Designing a nanobody against ribosomal protein uL24

The target is the bacterial large ribosomal subunit protein uL24: MYLKTGDKVIVTCGKDKNKQGKITEVLRSKDKVVVEGVNIIKKHIKPTNGNDGGIIEVEAPIHVSNVMLIDPKTNKRTRIGKELDKNGKKVRVTKKSNSKLD

The starting nanobody, numbered sequentially along its chain, is: QVQLVESGGGLVRTGGSLRLSCAASGSVSSINLRKWYRQAPGLQREWIATITPYDPIVYASSVEGRFTGSRENEETVYLYLNNLEPEDTAVYYCEVRVRRSGSHYWGQGTQVTVSS

This is the structural model for those sequences.
């Protein structure tokens, strides 16, 4: 199932289990997502023009198998299905409440 | 390599508005997406918005409806801050992600201060 930037998800396993947040970035080629407030790591940033560098804390990517979408209607975790809209274009819907995500 | 300069910060009263800009230079055509973050003293950086070339701009819940991003051109994006509250006081940062390598670059930030 395709997750998109802006989807609210819950982490289902690992050190961040049960944390929730919006997807801020999708890495499709790696089947990974970046989730607000999840998988915080320390990263060394080299000094460059305009940047002092140092150590910052940022969200690192996590694999999509470790998250589930939160249904915006029920606020519970859900799987994602697909339907056709009036123009015949596929749109994502939640399985729990059939809420349109697109 | 990409360099970023944020600007447009300043002091405003509660309810006021500002326009922040993020100007990129260097290998601008390699930019895949831009993010806005902010950091208040003593707190971790908070994601605010993600701007991709063609998709709708996505906002954090804390600012949705008040902040609006826009794409000026390949080099410059904006963030319009409306209905500002003291809790929006922070240094605002722009980050870019580069295609292929996935490297990211940050600007030095622009200070936004909201007074009561």
């Amino acid at each position: 199932m395709y997750l998109k930037t802006g989807d609210k998800v819950i982490v289902t396993c690992g050190k961040d289990k049960n944390k929730q947040g919006k997807i801020t970035e999708v890495l499709r080629s790696k089947d990974k997502v970046v989730v607000e407030g999840v998988n915080i790591i320390k990263k060394h940033i080299k000094p460059t023009n305009g940047n002092d560098g140092g150590i910052i804390e940022v969200e690192a990517p996590i694999h999509v198998s470790n998250v589930m979408l939160i249904d915006p209607k029920t606020n519970k975790r859900t799987r994602i299905g697909k339907e056709l809209d009036k123009n015949g274009k596929k749109v994502r819907v939640t399985k729990k409440s059939n809420s349109k995500l697109d | 390599q990409v360099q970023l300069v944020e600007s447009g910060g300043g002091l405003v009263r509660t309810g006021g508005s500002l326009r922040l800009s993020c100007a990129a230079s260097g290998s601008v055509s390699s930019i895949n997406l831009r993010k806005w973050y902010r950091q208040a003293p003593g707190l971790q950086r908070e994601w605010i918005a993600t701007i991709t070339p063609y998709d709708p701009i996505v906002y954090a819940s804390s600012v949705e409806g008040r902040f609006t991003g826009s794409r000026e051109n390949e080099e410059t994006v904006y963030l319009y801050l409306n209905n500002l509250e003291p809790e929006d006081t922070a240094v605002y940062y722009c980050e870019v992600r580069v295609r292929r390598s996935g490297s990211h670059y940050w600007g030095q930030g622009t200070q936004v201060t909201v007074s009561s």

All structures and changes in binding described here come from a model's predictions, not from measurements.

The first design makes the substitution His104Ser in the nanobody's CDR3, and predicted affinity falls. In the starting complex, His104 hydrogen bonds to the target's Lys43. Serine may be too short to keep that bond, but the model cannot place this variant reliably, so its contacts are unknown. The starting sequence remains the current lead.

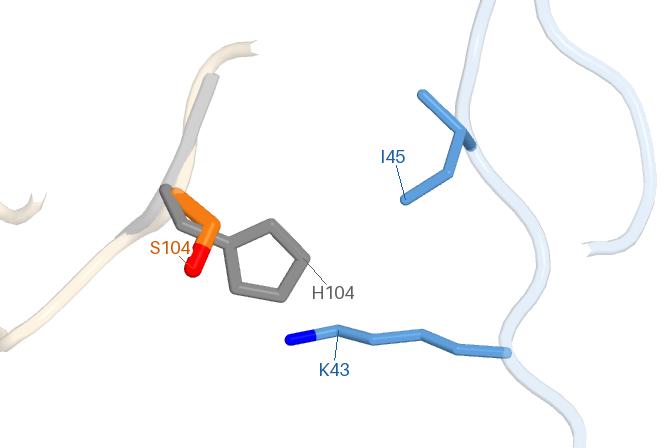
His104Ser near target Lys43 and Ile45, overlaid on the earlier pose, with the old side chain gray, the new one orange and target residues blue. Only one of the repeated predictions is pictured each time, with dashes for its possible hydrogen bonds; the description keeps to bonds found in a majority of the models.

Lys35Ser, in CDR1, is predicted to diminish binding. The lysine packs against the target's Thr24 and Glu25, hydrogen bonding to the former and forming a salt bridge with the latter. No dependable pose emerges with serine, which probably lacks the reach and charge this site favors. Lys35 stays.

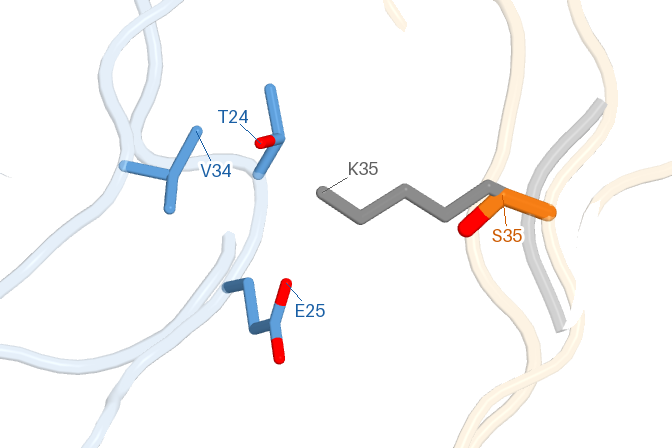
Lys35Ser near target Thr24, Glu25 and Val34, overlaid on the earlier pose.

With Leu33Ala, also in CDR1, predicted affinity rises sharply. Alanine packs against the target's Glu25 just as leucine does, but its neighbor Asn32 now hydrogen bonds to Glu25 and the backbone of Val26, and rests against Leu27. Removing bulk may let the loop settle closer to the target. Although nanobody Trp106 loses a backbone hydrogen bond to target Asn51, this design becomes the current lead.

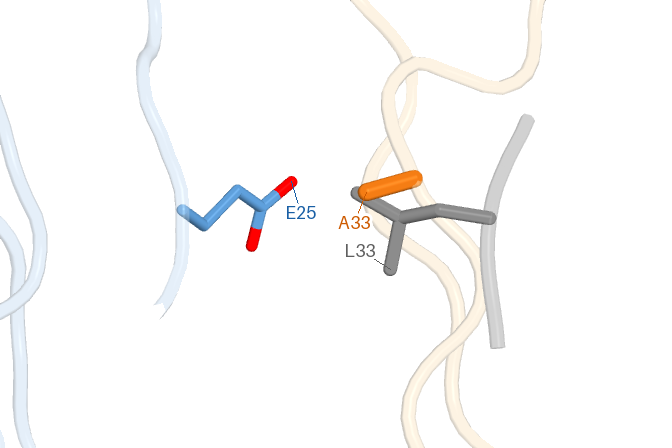
Leu33Ala beside target Glu25.

The next design combines Asn32Asp, Asp55Gly, Arg99Pro and His104Ser, and is far less likely to bind, by the model. Aspartate at 32 would put a negative charge beside the target's Glu25, where asparagine makes a hydrogen bond, and proline could distort CDR3. The lead's Asp55 and Arg99 only graze the target, while His104 lies against its Lys43. Without a trustworthy pose, the cause stays open, and the set is dropped.

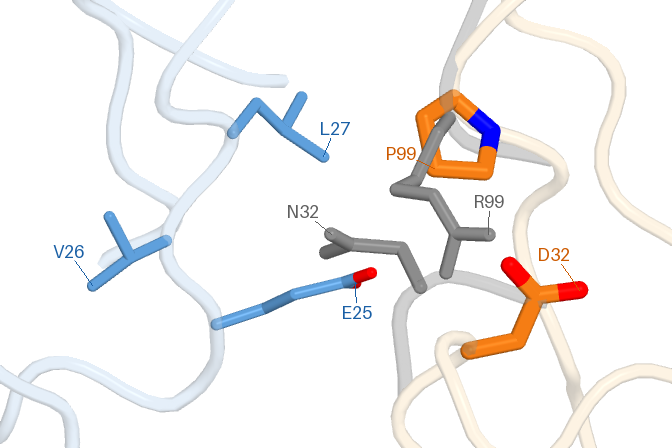
Asn32Asp and Arg99Pro overlaid on the earlier pose, with target Glu25, Val26 and Leu27.

Predicted affinity is lower for Asn32His, Arg97Ser, Arg99His and Gly102Ser together. His32 keeps the hydrogen bond to the target's Val26 backbone, but not the bond to Glu25 or the contact with Leu27. In CDR3, Arg97 forms a salt bridge with Glu25 and packs on Glu25, Leu27 and Pro61, whereas serine offers only a hydrogen bond to Glu25. His99 and Ser102 make no lasting contact. Losing the long cationic side chain at 97 is a plausible cause, though it is not tested alone. The current lead stands.

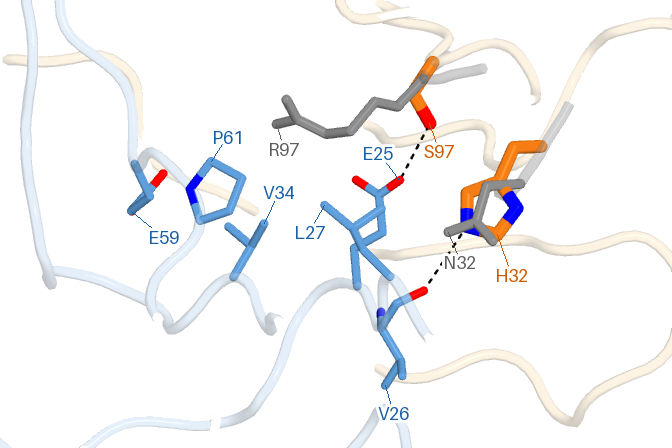
Asn32His and Arg97Ser with target Glu25, Val26, Leu27, Val34, Glu59 and Pro61.

Val58Pro, in CDR2, makes predicted affinity fall steeply. Valine sits against the target's Thr5 and Gly6, while proline touches only Thr5. The nanobody's Thr50 also loses its packing on Thr5, and Gln44 its packing on Glu57. Proline restricts the backbone and removes its amide hydrogen, which may explain why the disturbance spreads. Valine is kept.

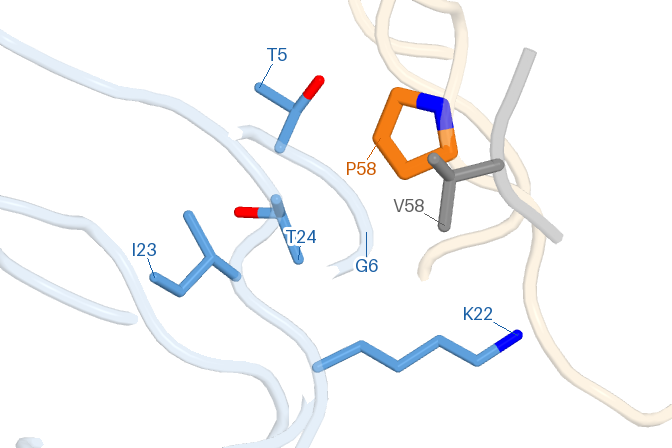
Val58Pro with target Thr5, Gly6, Lys22, Ile23 and Thr24.

Asn32Ile is predicted to diminish binding greatly. Isoleucine has no polar group to replace asparagine's hydrogen bonds, and it only brushes the target's Glu25 and Leu27. CDR3 loosens too, as Arg97 leaves target Pro61 and Arg100 loses its backbone hydrogen bond to target Lys30. A branched hydrophobic residue seems ill suited to this polar spot, and asparagine stays.

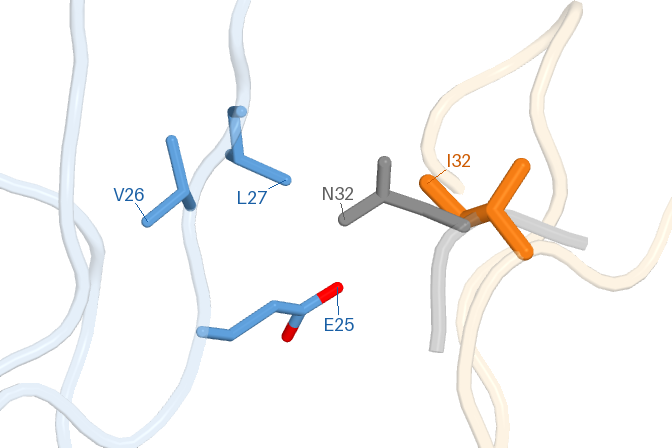
Asn32Ile with target Glu25, Val26 and Leu27.

For Thr50Val, Tyr59Ser, Ser101Leu and Gly102Pro combined, predicted affinity is much lower. In CDR2, Thr50 hydrogen bonds to the backbone of the target's Thr24 and packs on Thr5 and Thr24. Valine, similar in shape but without the hydroxyl, keeps only the Thr24 packing. Ser59 retains the bond to target Lys22, which is made through the nanobody's backbone. Positions 101 and 102 lose their faint contact with target Lys30, and Asn32 slips from Val26 and Leu27. The missing hydroxyl is one suspect among several, and nothing is carried forward.

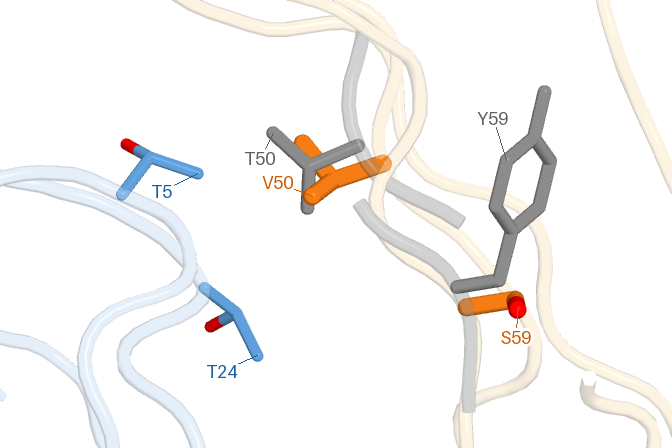
Thr50Val and Tyr59Ser, with target Thr5 and Thr24.

A design carrying Asn32Ser, Thr50Val, Ser101Thr and Gly102Arg is much less likely to bind, by the model. It alters the lead's hydrogen-bonding residues at both 32 and 50, and brings a positive charge near the target's Lys30. Any of these could matter, but the pose is too uncertain to tell. The current lead is unchanged.

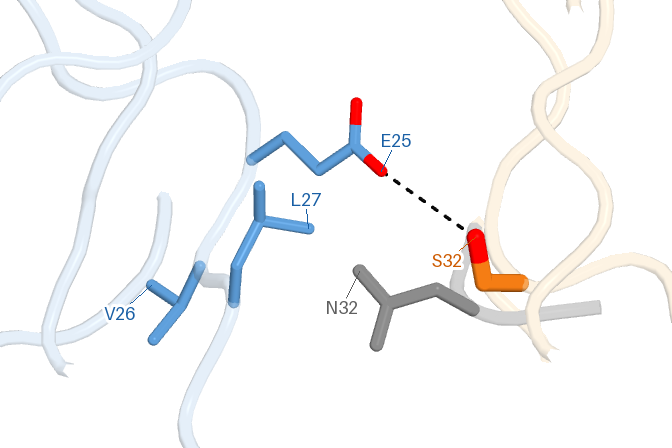
Asn32Ser with target Glu25, Val26 and Leu27.

Together, Tyr54Glu, Arg99Glu, Gly102Leu and His104Ser are predicted to boost binding. Arg99 only skims the target's Ser29 and Lys30, but Glu99 packs on Leu27 and Ser29 and hydrogen bonds to the Ser29 side chain and the backbone of Arg28 and Ser29. This fits a familiar pattern, since the first turn of a helix exposes backbone amides that a carboxylate can cap, and this short helix is also basic. Leu102 adds packing against target Lys30. Position 54 has no stable contact before or after, and Ser104 hardly reaches target Lys43.

Asn32 loses its contacts here, so they are evidently not needed in every setting, and serine at 104, unfavorable alone in the starting sequence, is tolerated. The new CDR3 contacts probably compensate, though no single substitution can be credited. All four pass into the current lead.

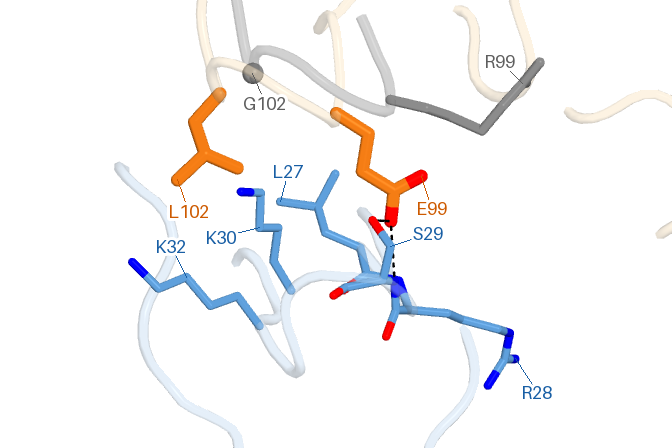
Arg99Glu and Gly102Leu with target Leu27, Arg28, Ser29, Lys30 and Lys32.

Predicted affinity falls with Lys35Arg, Val58Ile, Tyr59Thr and Arg100Tyr. The first three preserve most local contacts, although Arg35, still salt-bridged to the target's Glu25, no longer packs on Thr24. Tyr100 trades the backbone hydrogen bond to target Lys30 for packing on Ser29. Elsewhere, nanobody Glu64 loses its salt bridge with target Lys22 and Ala33 leaves Glu25, while Asn32 regains its contacts. Even conservative changes may shift neighbors unfavorably, and these are not kept.

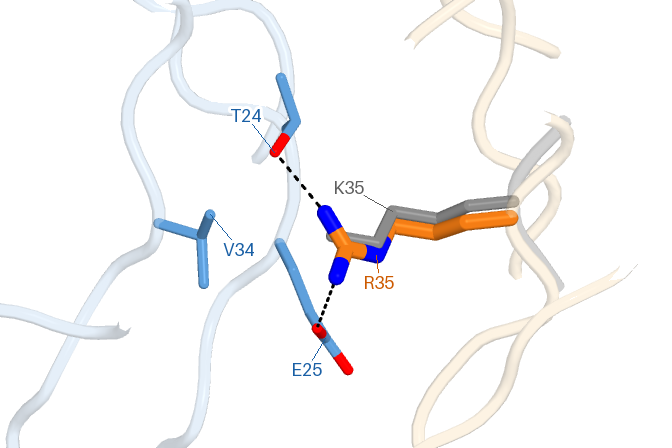
Lys35Arg with target Thr24, Glu25 and Val34.

The single substitution Thr50Gln brings a large fall in predicted affinity. Glutamine keeps the hydrogen bond to the target's Thr24 backbone, adds one to the Glu25 backbone and packs on both residues. It gives up Thr5, however, and the nanobody's Glu99 stops packing on target Ser29. The contacts do not readily explain so large a drop; perhaps the longer side chain fits poorly where threonine sits compactly. Thr50 stays.

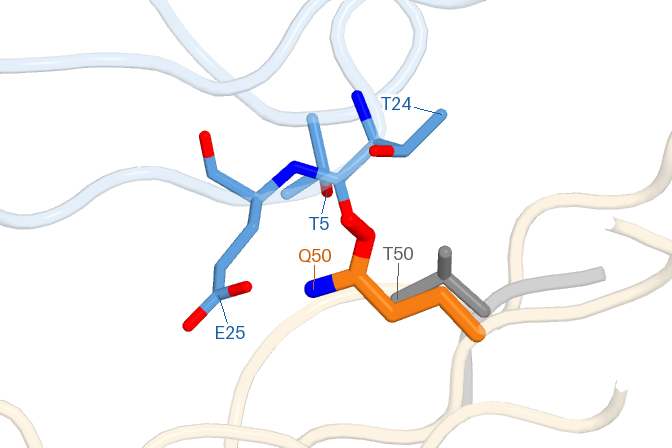
Thr50Gln with target Thr5, Thr24 and Glu25.

Glu95Asn, Glu99Leu, Arg100Asp and Leu102Gln, all in CDR3, are predicted to diminish binding. Asn95 removes a negative charge near the target's Glu25, which should help in principle. Leu99 has no persistent contact, and Asp100 partly takes over, packing on target Leu27 and Ser29 and hydrogen bonding to Ser29, but not to the Arg28 backbone. Gln102 exchanges packing on target Lys30 for a hydrogen bond to Lys32. The relocated carboxylate may cap the helix less completely, and the current lead holds.

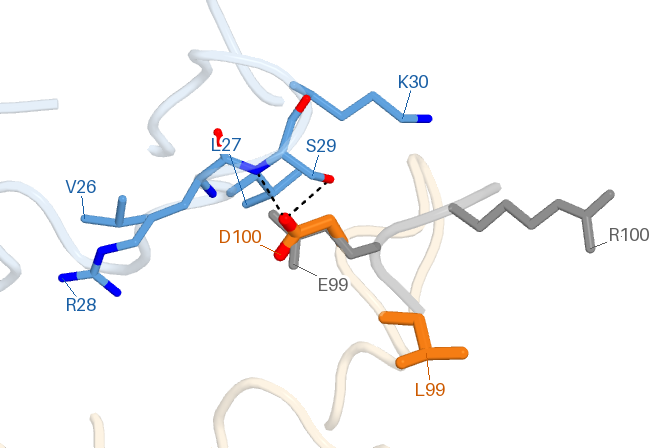
Arg100Asp and Glu99Leu with target Val26 through Lys30, the old binder overlaid on the new pose.

With Lys35Asn, Tyr59Trp, Glu99Trp and Arg100Gln, predicted affinity is far lower. The model finds no convincing placement. The lead's Tyr59 and Arg100 bond through their backbones, so the likelier causes are the loss of Lys35's charge opposite target Glu25 and of Glu99's carboxylate at the target helix. The design is set aside.

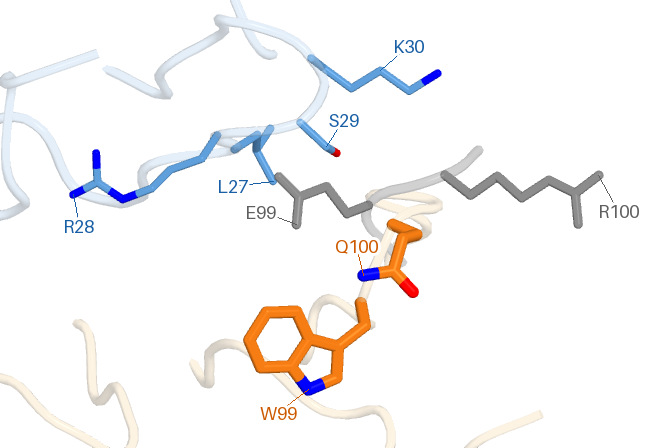
Glu99Trp and Arg100Gln overlaid on the earlier pose, with target Leu27 through Lys30.

Combining Lys35Tyr, Val58Asp, Glu99Asp and Leu102Met leaves the nanobody far less likely to bind, by the model, and its pose is unresolved. Tyrosine cannot form a salt bridge with the target's Glu25, Asp58 puts a charge where valine packs on Thr5 and Gly6, and Asp99 has less reach than glutamate. These possible costs cannot be separated, and the current lead remains.

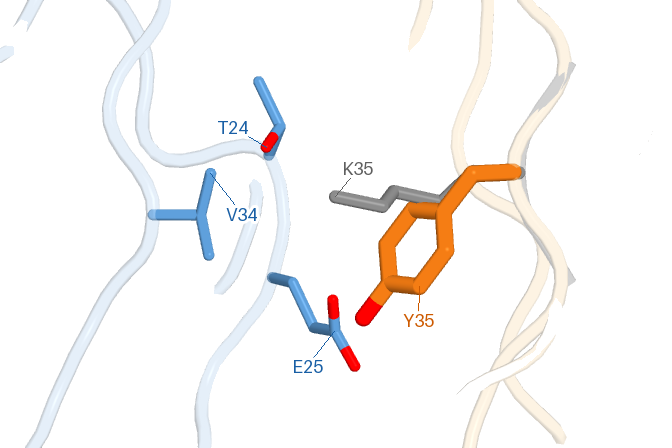
Lys35Tyr near target Thr24, Glu25 and Val34, overlaid on the earlier pose.

Predicted affinity falls markedly with Ala33Ser, Arg100Thr, Leu102Gly and Ser104Gly. Ser33 adds a hydrogen bond to the target's Glu25, and Asn32 bonds again to Glu25 and Val26. But Thr100 loses the backbone bond to target Lys30, Gly102 scarcely touches that lysine, and position 104 stays marginal. The added glycines may also make CDR3 floppier. The gains in CDR1 apparently fail to offset a weaker hold on the helix, and the set is not adopted.

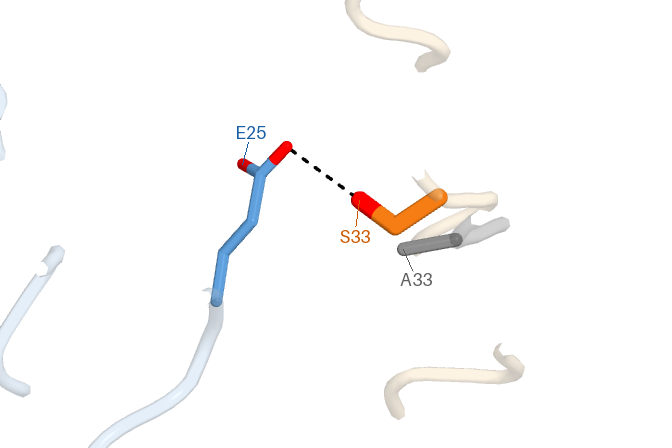
Ala33Ser beside target Glu25.

The best design overall carries Leu33Ala, Tyr54Glu, Arg99Glu, Gly102Leu and His104Ser. Its interface is confidently modelled, and its predicted affinity is far higher than that of the starting nanobody: QVQLVESGGGLVRTGGSLRLSCAASGSVSSINARKWYRQAPGLQREWIATITPEDPIVYASSVEGRFTGSRENEETVYLYLNNLEPEDTAVYYCEVRVERSLSSYWGQGTQVTVSS

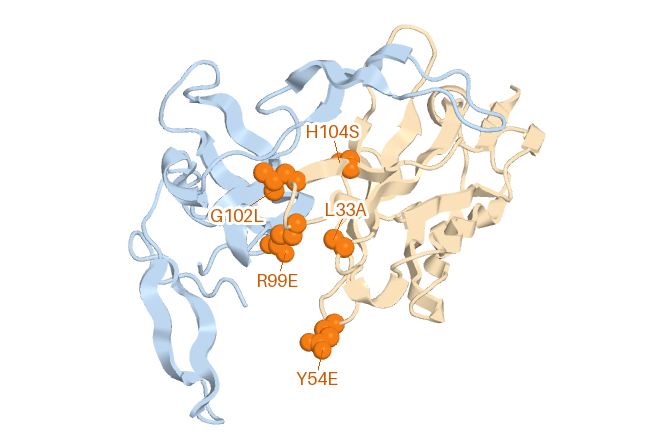
The whole final complex, with the target pale blue, the nanobody pale orange and side chains that differ from the start as orange spheres.

Against this target, the predictions favor a nanobody that meets Glu25 with long, positive side chains, Lys35 and Arg97, and has a small alanine at 33. They favor threonine at 50 for the target's Thr24 backbone and Thr5, and valine at 58 against Thr5 and Gly6. At the target's Arg28 to Lys30 helix, they favor Glu99, Arg100 and Leu102, although the evidence comes from grouped substitutions. The framework supplies further contacts that are never varied here: Trp47 and Glu64 meet target Lys22, while Gln44, Arg45 and Trp106 lie along target Ile56 to Val58.

The predictions argue against removing the charge at 35, placing isoleucine at 32 or proline at 58, and lengthening Thr50 to glutamine. Extra hydrogen bonds alone do not ensure higher predicted affinity, and the favored design is the one that holds the target's Glu25 strand and the neighboring helix together.